The target was a glyoxalase/bleomycin resistance/extradiol dioxygenase family protein from Paucilactobacillus nenjiangensis.

Target sequence: MSAQVYPYLSFECAKSAIEYYTEVFFATKQYRKQITEAQAEGFGLPVDKLEDTTIHGGFTIAGVDIMCADAIMDAPQTSSRVSILLDFGTDEITEAKNLFDHVAQSQTGRVIFPISKQSFGGGLGQLVDKYGITWMFRIDPDK

Starting minibinder sequence: MLSDARKLQIARAAARMILEARNGDAWSAIFGYHTLGRVERSPLSPESRRELRAILRDLRRRLQ

In silico complex, binder last:
């Protein structure tokens, strides 16, 4: 028996976040379920925001499935306690670098460490996206 | 920062969403639980905390 793990991300507007990850991170397999009018009434949300309010969504980046939803509370805060590590095999170096460089060139966040070769035979890179989420890119020589 | 009154409104709506989702809408229930968890972890006055606790007790009773 084994559980599955998904990053479960909260956004002020997941609809916009999915668009960002599609354009900037090459996300695929995007999906969204918007709030219903009855649900929105209970939360006190305006009727002209129903289409923009996401109760469940998701997308895939580099083969990793990610789930998301709107935060109806205060704006979500990002913490350094959690980062997302994308672990590529050596046969995926070109894909990893293309993704990293595309995000960096978008200027929507901050590169902490450019993706580069390491003495242990792999690669490491780190960046923070526009929502403050840290992404670590590893080229894993054992994968 | 959201007021206590707004947080409690959100909590009541989340609880209703959980109860209504018992008819097969798992993602509405997950959203409701996640939202309710955020309210529970947020700052609240002692009075508002008592009200939230009452909301949670009522939710648990109805789910039995």
């Amino acid at each position: 028996m084994s559980a599955q793990v998904y990053p479960y991300l909260s956004f002020e507007c997941a609809k916009s976040a999915i668009e960002y990850y599609t354009e900037v991170f090459f996300a695929t397999k995007q999906y969204r379920k918007q709030i219903t009018e009855a649900q929105a009434e209970g939360f006190g949300l305006p009727v002209d925001k129903l289409e923009d309010t996401t109760i469940h969504g998701g997308f895939t980046i580099a083969g990793v499935d990610i789930m998301c939803a709107d935060a109806i509370m205060d704006a979500p805060q990002t913490s350094s306690r959690v980062s997302i590590l994308l672990d590529f095999g050596t046969d995926e170096i070109t894909e990893a670098k293309n993704l990293f460089d595309h995000v960096a060139q978008s200027q929507t966040g901050r590169v902490i460490f450019p993706i580069s070769k390491q003495s242990f035979g792999g690669g490491l890179g780190q960046l923070v996206d526009k929502y403050g989420i840290t992404w670590m890119f590893r080229i894993d020589p054992d994968k | 920062m959201l007021s206590d009154a707004r947080k409690l409104q959100i909590a009541r709506a989340a609880a209703r969403m959980i109860l209504e989702a018992r008819n097969g809408d798992a993602w509405s229930a997950i959203f409701g639980y996640h939202t309710l968890g955020r309210v529970e972890r947020s700052p609240l006055s002692p009075e508002s905390r008592r009200e939230l606790r009452a909301i949670l007790r009522d939710l648990r009773r109805r789910l039995q």

All structures and binding changes were predicted by computation, and none was measured.

## Step 1: Leu2

With binder leucine 2 changed to isoleucine, the modelled complex seemed just as tightly bound. This loop residue kept its packing against target Met73 but lost its packing and backbone hydrogen bond with Asp74, suggesting that those contacts were dispensable. The starting design remained the template for further replacements.

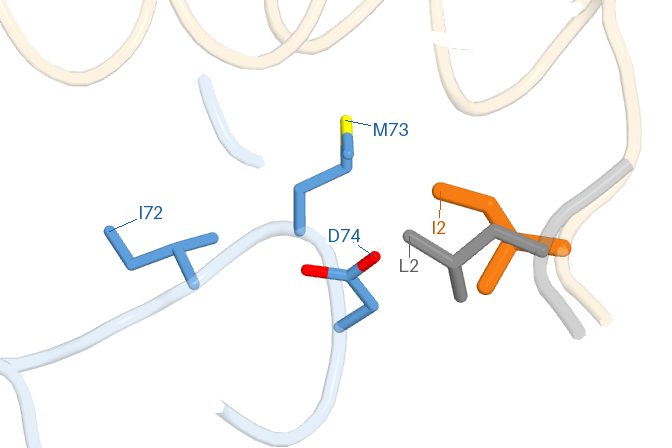
Leucine 2 (gray) to isoleucine (orange), with target Ile72, Met73 and Asp74 in blue. Only one of the repeated predictions is pictured each time, with dashes for its possible hydrogen bonds; the text goes by what most predictions agree on, which may be fewer bonds.

## Step 2: Ile10

Predicted binding after changing isoleucine 10 to valine remained comparable. The shorter side chain, in the first helix, still met target Phe43 and Ile72 but no longer reached Met73. A smaller hydrophobic group apparently sufficed, and the template was unchanged.

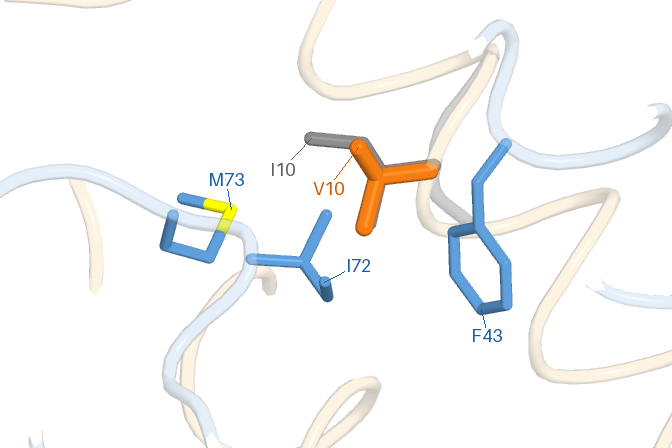
Isoleucine 10 to valine, with target Phe43, Ile72 and Met73.

## Step 3: Met1

For the methionine 1 to arginine variant, binding was predicted to persist unchanged. Both side chains only grazed target Asp74, so the added positive charge yielded no salt bridge. Methionine was retained.

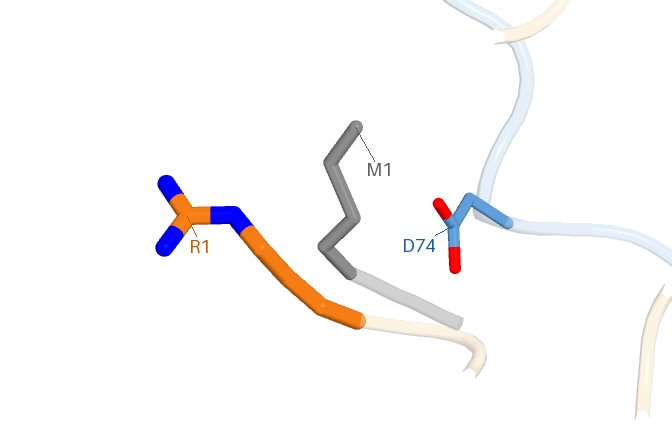
Methionine 1 to arginine, with target Asp74.

## Step 4: Ala13

With alanine 13 changed to tryptophan, the modelled complex seemed more loosely bound. Alanine, in the first helix, lay against target Gly42 and Phe43. Tryptophan also reached target Ile35, Gln39 and Ile72 and hydrogen bonded to the Gln39 backbone, but binder Ala14 and Met17 lost contact with Phe43. The bulky ring may have gained its contacts at its neighbours' expense, and it was not kept.

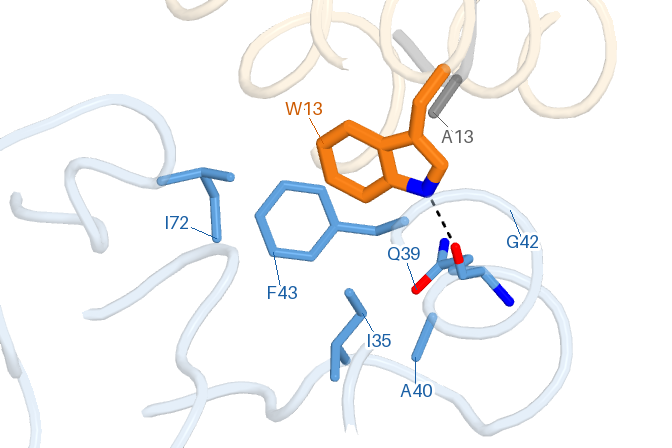
Alanine 13 to tryptophan, with target Ile35, Gln39, Gly42, Phe43 and Ile72.

## Step 5: Ala13

Predicted binding after changing alanine 13 to isoleucine deteriorated sharply. Isoleucine still touched target Gly42 and Phe43, while binder Ala14 again lost Phe43. A branched side chain may have crowded the two helices, although the contacts did not explain so large a drop. Alanine stayed.

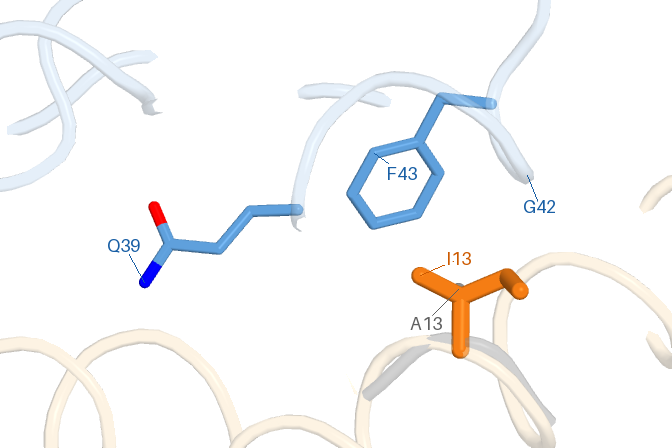
Alanine 13 to isoleucine, with target Gln39, Gly42 and Phe43.

## Step 6: Ala13

For the alanine 13 to asparagine variant, binding was predicted to weaken. Asparagine added a hydrogen bond to the target Gln39 backbone, but binder Lys7 and Ile10 lost their respective contacts with target Met73 and Ile72. The polar bond apparently did not offset the extra bulk, and the template stood.

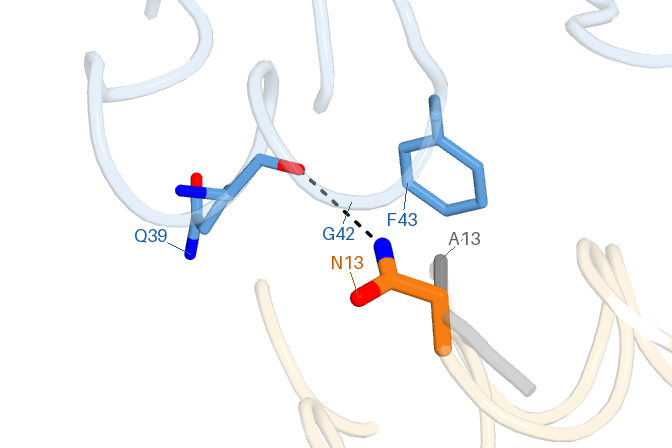
Alanine 13 to asparagine, with target Gln39, Gly42 and Phe43.

## Step 7: Gln9

With glutamine 9 changed to valine, the modelled complex seemed about as tight as before. Glutamine, in the first helix, only brushed target Gly42, Phe43 and Gly44, and valine brushed Gly42 alone. There was little contact to lose, and the replacement was not adopted.

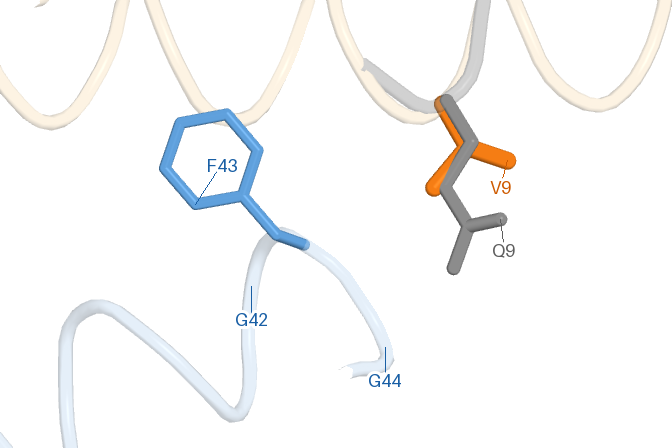
Glutamine 9 to valine, with target Gly42, Phe43 and Gly44.

## Step 8: Phe31

Computed binding after changing phenylalanine 31 to histidine deteriorated. From the second helix, phenylalanine sat among target Phe43, Ile55, Ala69 and Ile72. Histidine hydrogen bonded to the target Asp70 backbone but lost Phe43 and Ala69. Its smaller, more polar ring probably suited this hydrophobic patch less well, and phenylalanine was kept.

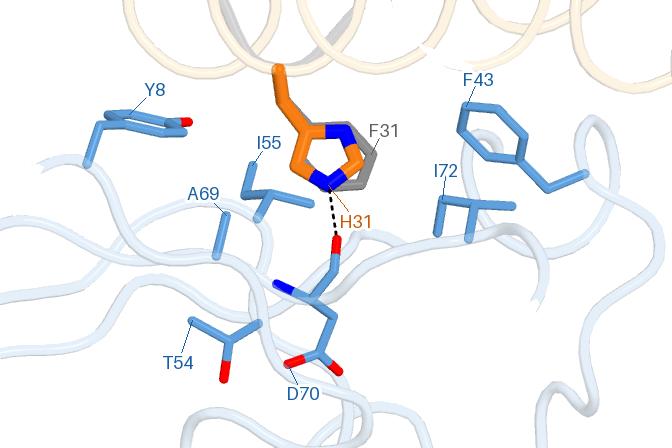
Phenylalanine 31 to histidine, with target Phe43, Ile55, Ala69, Asp70 and Ile72.

## Step 9: Trp27

For the tryptophan 27 to glycine variant, binding was predicted to improve. Tryptophan, in the second helix, had rested on target His56 and Met67, whereas glycine made only faint contact with Ile55 and His56. Binder Thr35 now met target Ile72, and binder Arg38 formed a salt bridge with target Asp74. Losses included the hydrogen bond from binder Ser28 to target Gln39. Removing the ring may have let the helix settle more favorably, and this variant became the template.

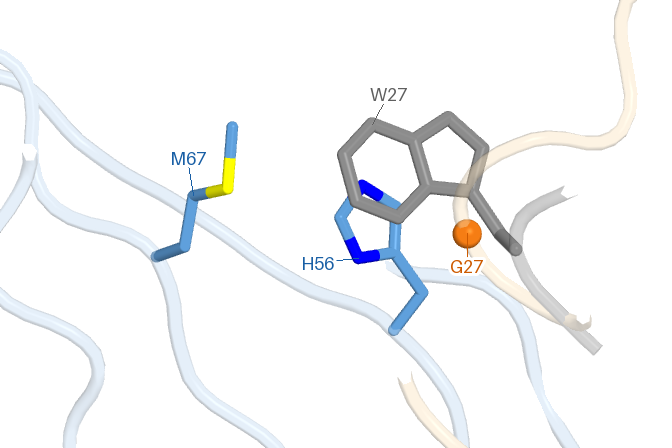
Tryptophan 27 to glycine, with target His56 and Met67.

## Step 10: Ala14

With alanine 14 changed to leucine, the modelled complex seemed as tightly bound as the new template. Either residue touched target Phe43 from the first helix. Binder Arg6 gained packing against target Gly44, while binder Ile10 lost target Met73. Position 14 appeared roomier than position 13, but leucine was not carried forward.

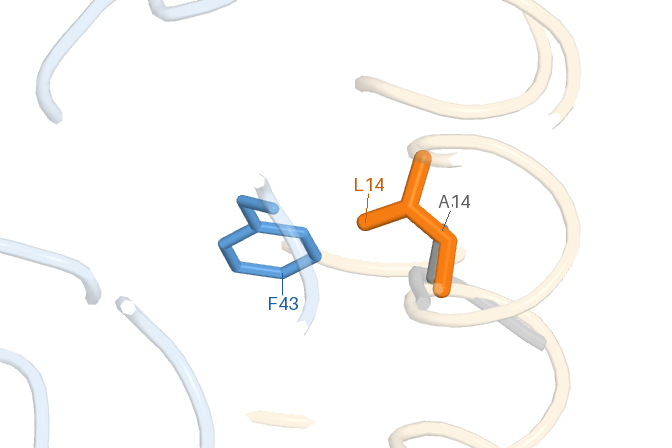
Alanine 14 to leucine, with target Phe43.

## Step 11: Thr35

Predicted binding after changing threonine 35 to isoleucine remained similar. Both residues leaned on target Ile72 from the second helix, but binder Lys7 and Arg38 lost contact with target Met73. Greater hydrophobicity brought no evident net gain, so threonine stayed.

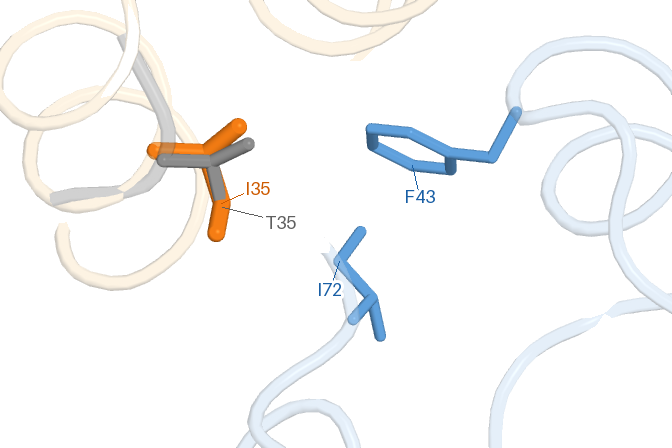
Threonine 35 to isoleucine, with target Phe43 and Ile72.

## Step 12: Gln9

For the glutamine 9 to glutamate variant, binding was predicted to deteriorate greatly. In this template, glutamine hydrogen bonded to the target Gly42 backbone, whereas glutamate merely skimmed Gly44. A carboxylate cannot donate a hydrogen bond and may have been repelled by backbone carbonyls or nearby target Glu41. Since valine had been tolerated in the earlier template, charge seemed a likelier cause than the lost bond alone. Glutamine was retained.

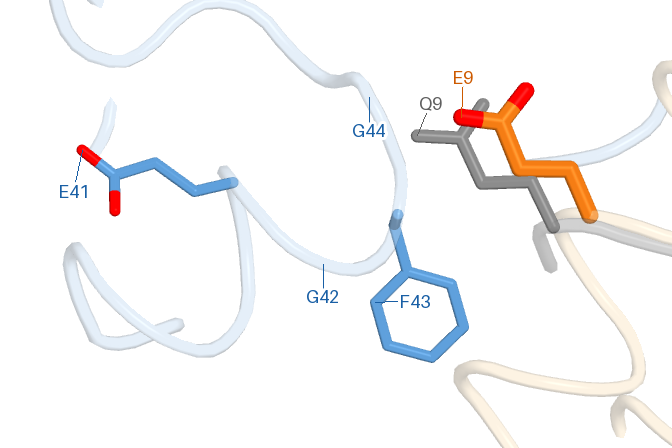
Glutamine 9 to glutamate, with target Glu41, Gly42, Phe43 and Gly44.

## Step 13: Phe31

With phenylalanine 31 changed to histidine in the Gly27 template, the modelled complex again seemed looser. Histidine kept target Ala69 this time and bonded to the Asp70 backbone, but still lost Phe43. The repeat suggested that a polar bond could not replace hydrophobic packing here, and phenylalanine stayed.

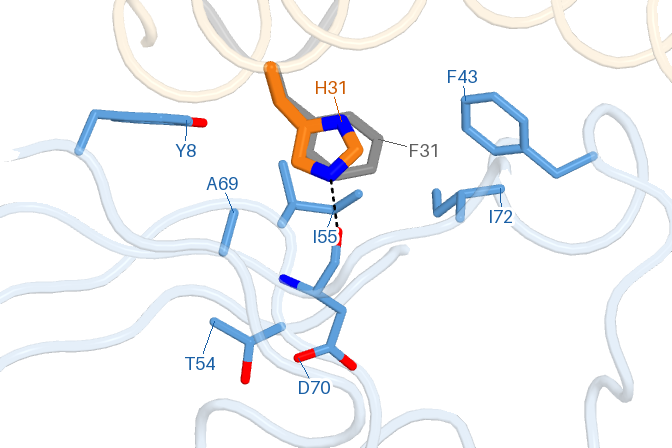
Phenylalanine 31 to histidine, with target Phe43, Ile55, Ala69, Asp70 and Ile72.

## Step 14: Met17

Predicted binding after changing methionine 17 to arginine deteriorated severely. Methionine had extended from the first helix to target Gln39, Phe43 and Ile55. The arginine variant could not be placed reliably, so its contacts were unknown. Bringing a charge onto this largely nonpolar surface was a plausible cause, and the replacement was discarded.

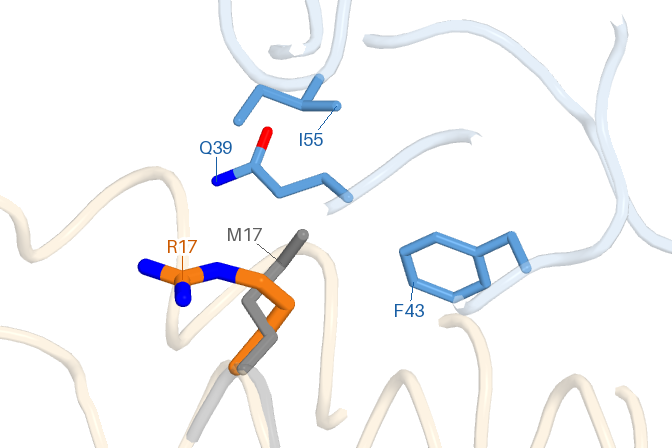
Methionine 17 to arginine, with target Gln39, Phe43 and Ile55.

## Step 15: Ala13

For the alanine 13 to arginine variant, binding was predicted to be far weaker. Arginine added target Gln39 to the existing Gly42 and Phe43 contacts, while binder Ala14 lost Phe43. Aromatic, aliphatic, polar and charged replacements had all fared worse than alanine, pointing to limited space, although the penalty did not simply follow size. The template was unchanged.

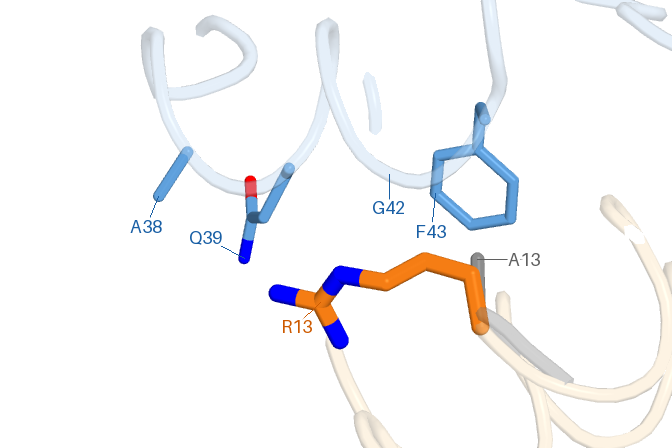
Alanine 13 to arginine, with target Ala38, Gln39, Gly42 and Phe43.

## Step 16: Leu2

With leucine 2 changed to isoleucine in the Gly27 template, the modelled complex seemed no tighter or looser. Both isomers touched target Met73, though binder Lys7 lost that contact. This loop position again appeared indifferent to branching, and leucine was kept.

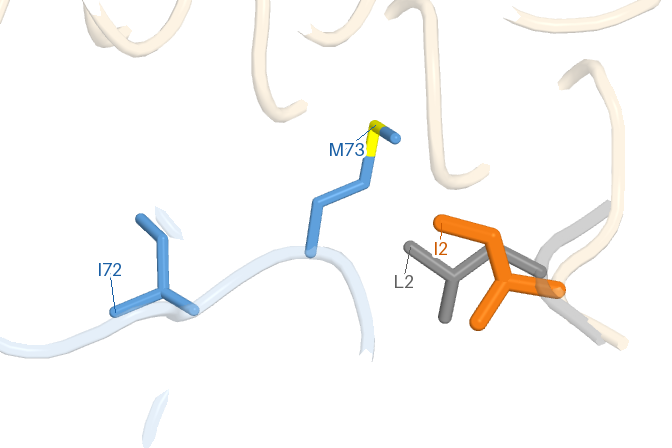
Leucine 2 to isoleucine, with target Ile72 and Met73.

## Step 17: Ser42

Computed binding after changing binder serine 42 to glutamine remained comparable. The longer loop side chain packed against target Met73, which serine had scarcely reached. Binder Lys7 and Arg38 lost Met73, however, and binder Thr35 lost target Ile72. These changes may have cancelled out, and serine stayed.

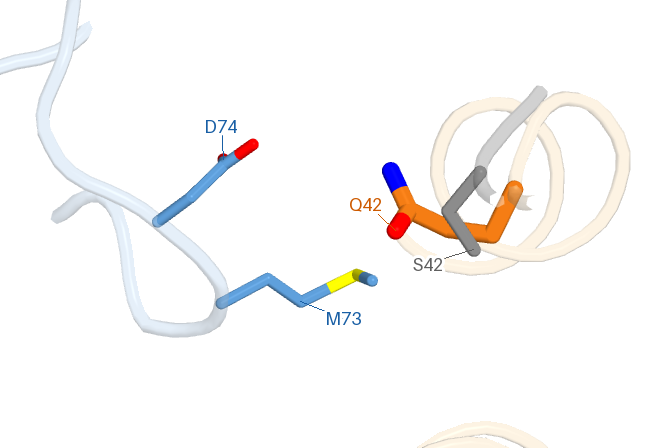
Serine 42 to glutamine, with target Met73 and Asp74.

## Step 18: Tyr33

For the tyrosine 33 to arginine variant, binding was predicted to strengthen. Neither residue made lasting contact with the target from this second-helix position. The only new contact was elsewhere, between binder Arg6 and target Gly44, so the contacts offered no direct explanation. This variant became the template.

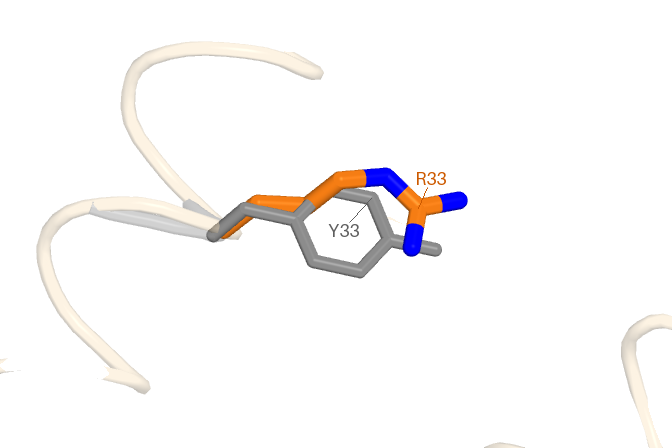
Tyrosine 33 to arginine, with no target residue near enough to be shown.

## Step 19: His34

With histidine 34 changed to valine, the modelled complex seemed much more loosely bound. Histidine, in the second helix, had lain against target Tyr8, whereas valine held no stable target contact. Binder Arg38 traded its salt bridge with target Asp74 for a hydrogen bond to target Ser10, and binder Thr35 lost target Ile72. Ring packing against Tyr8 may have helped position the helix, and histidine was retained.

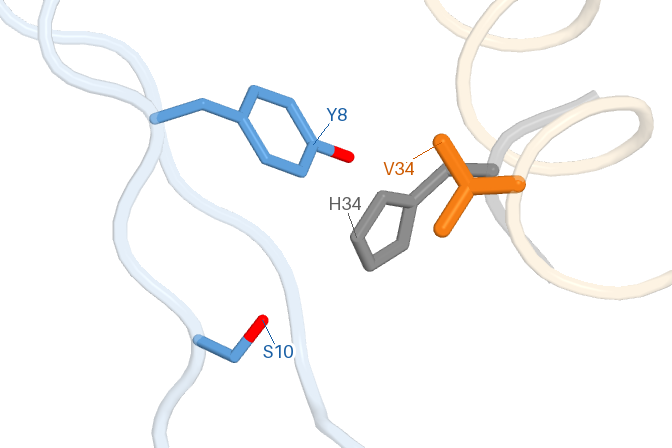
Histidine 34 to valine, with target Tyr8 and Ser10.

## Final design and target preferences

The best design carried tryptophan 27 to glycine and tyrosine 33 to arginine. It was predicted to bind far better than the starting design, with a confidently modelled interface.

Final sequence: MLSDARKLQIARAAARMILEARNGDAGSAIFGRHTLGRVERSPLSPESRRELRAILRDLRRRLQ

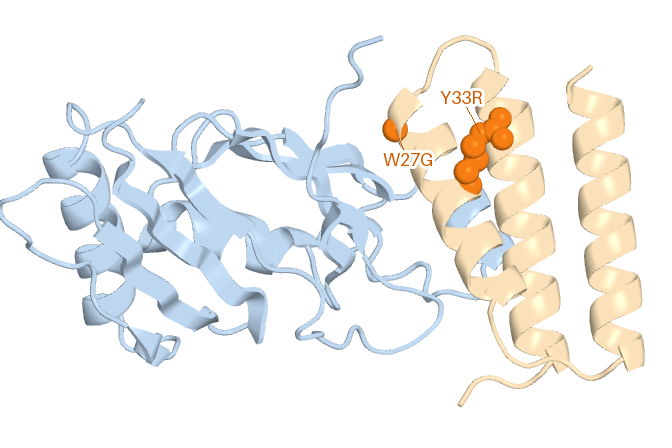
The final complex, with the target pale blue, the binder pale orange and the replaced residues as orange spheres.

The predictions favored hydrophobic coverage of target Phe43, Ile55, Ala69, Ile72 and Met73. Binder Phe31 and Met17 appeared central, supported by an aliphatic residue at position 10 and by Ala14, Thr35 and Val39. They also favored a small residue at binder position 13, histidine at 34 against target Tyr8, glycine over tryptophan at 27 and, for unclear reasons, arginine over tyrosine at 33. Binder Arg6 hydrogen bonded to the target backbone at Phe43 and Gly44, and binder Asp25 and Arg38 formed salt bridges with target Lys33 and Asp74, respectively, although no step tested these residues directly.

Binder positions 1, 2, 10, 14, 35 and 42 tolerated the replacements tried without benefit. The predictions argued against bulk at 13, negative charge at 9, arginine at 17, a polar ring at 31 and valine at 34.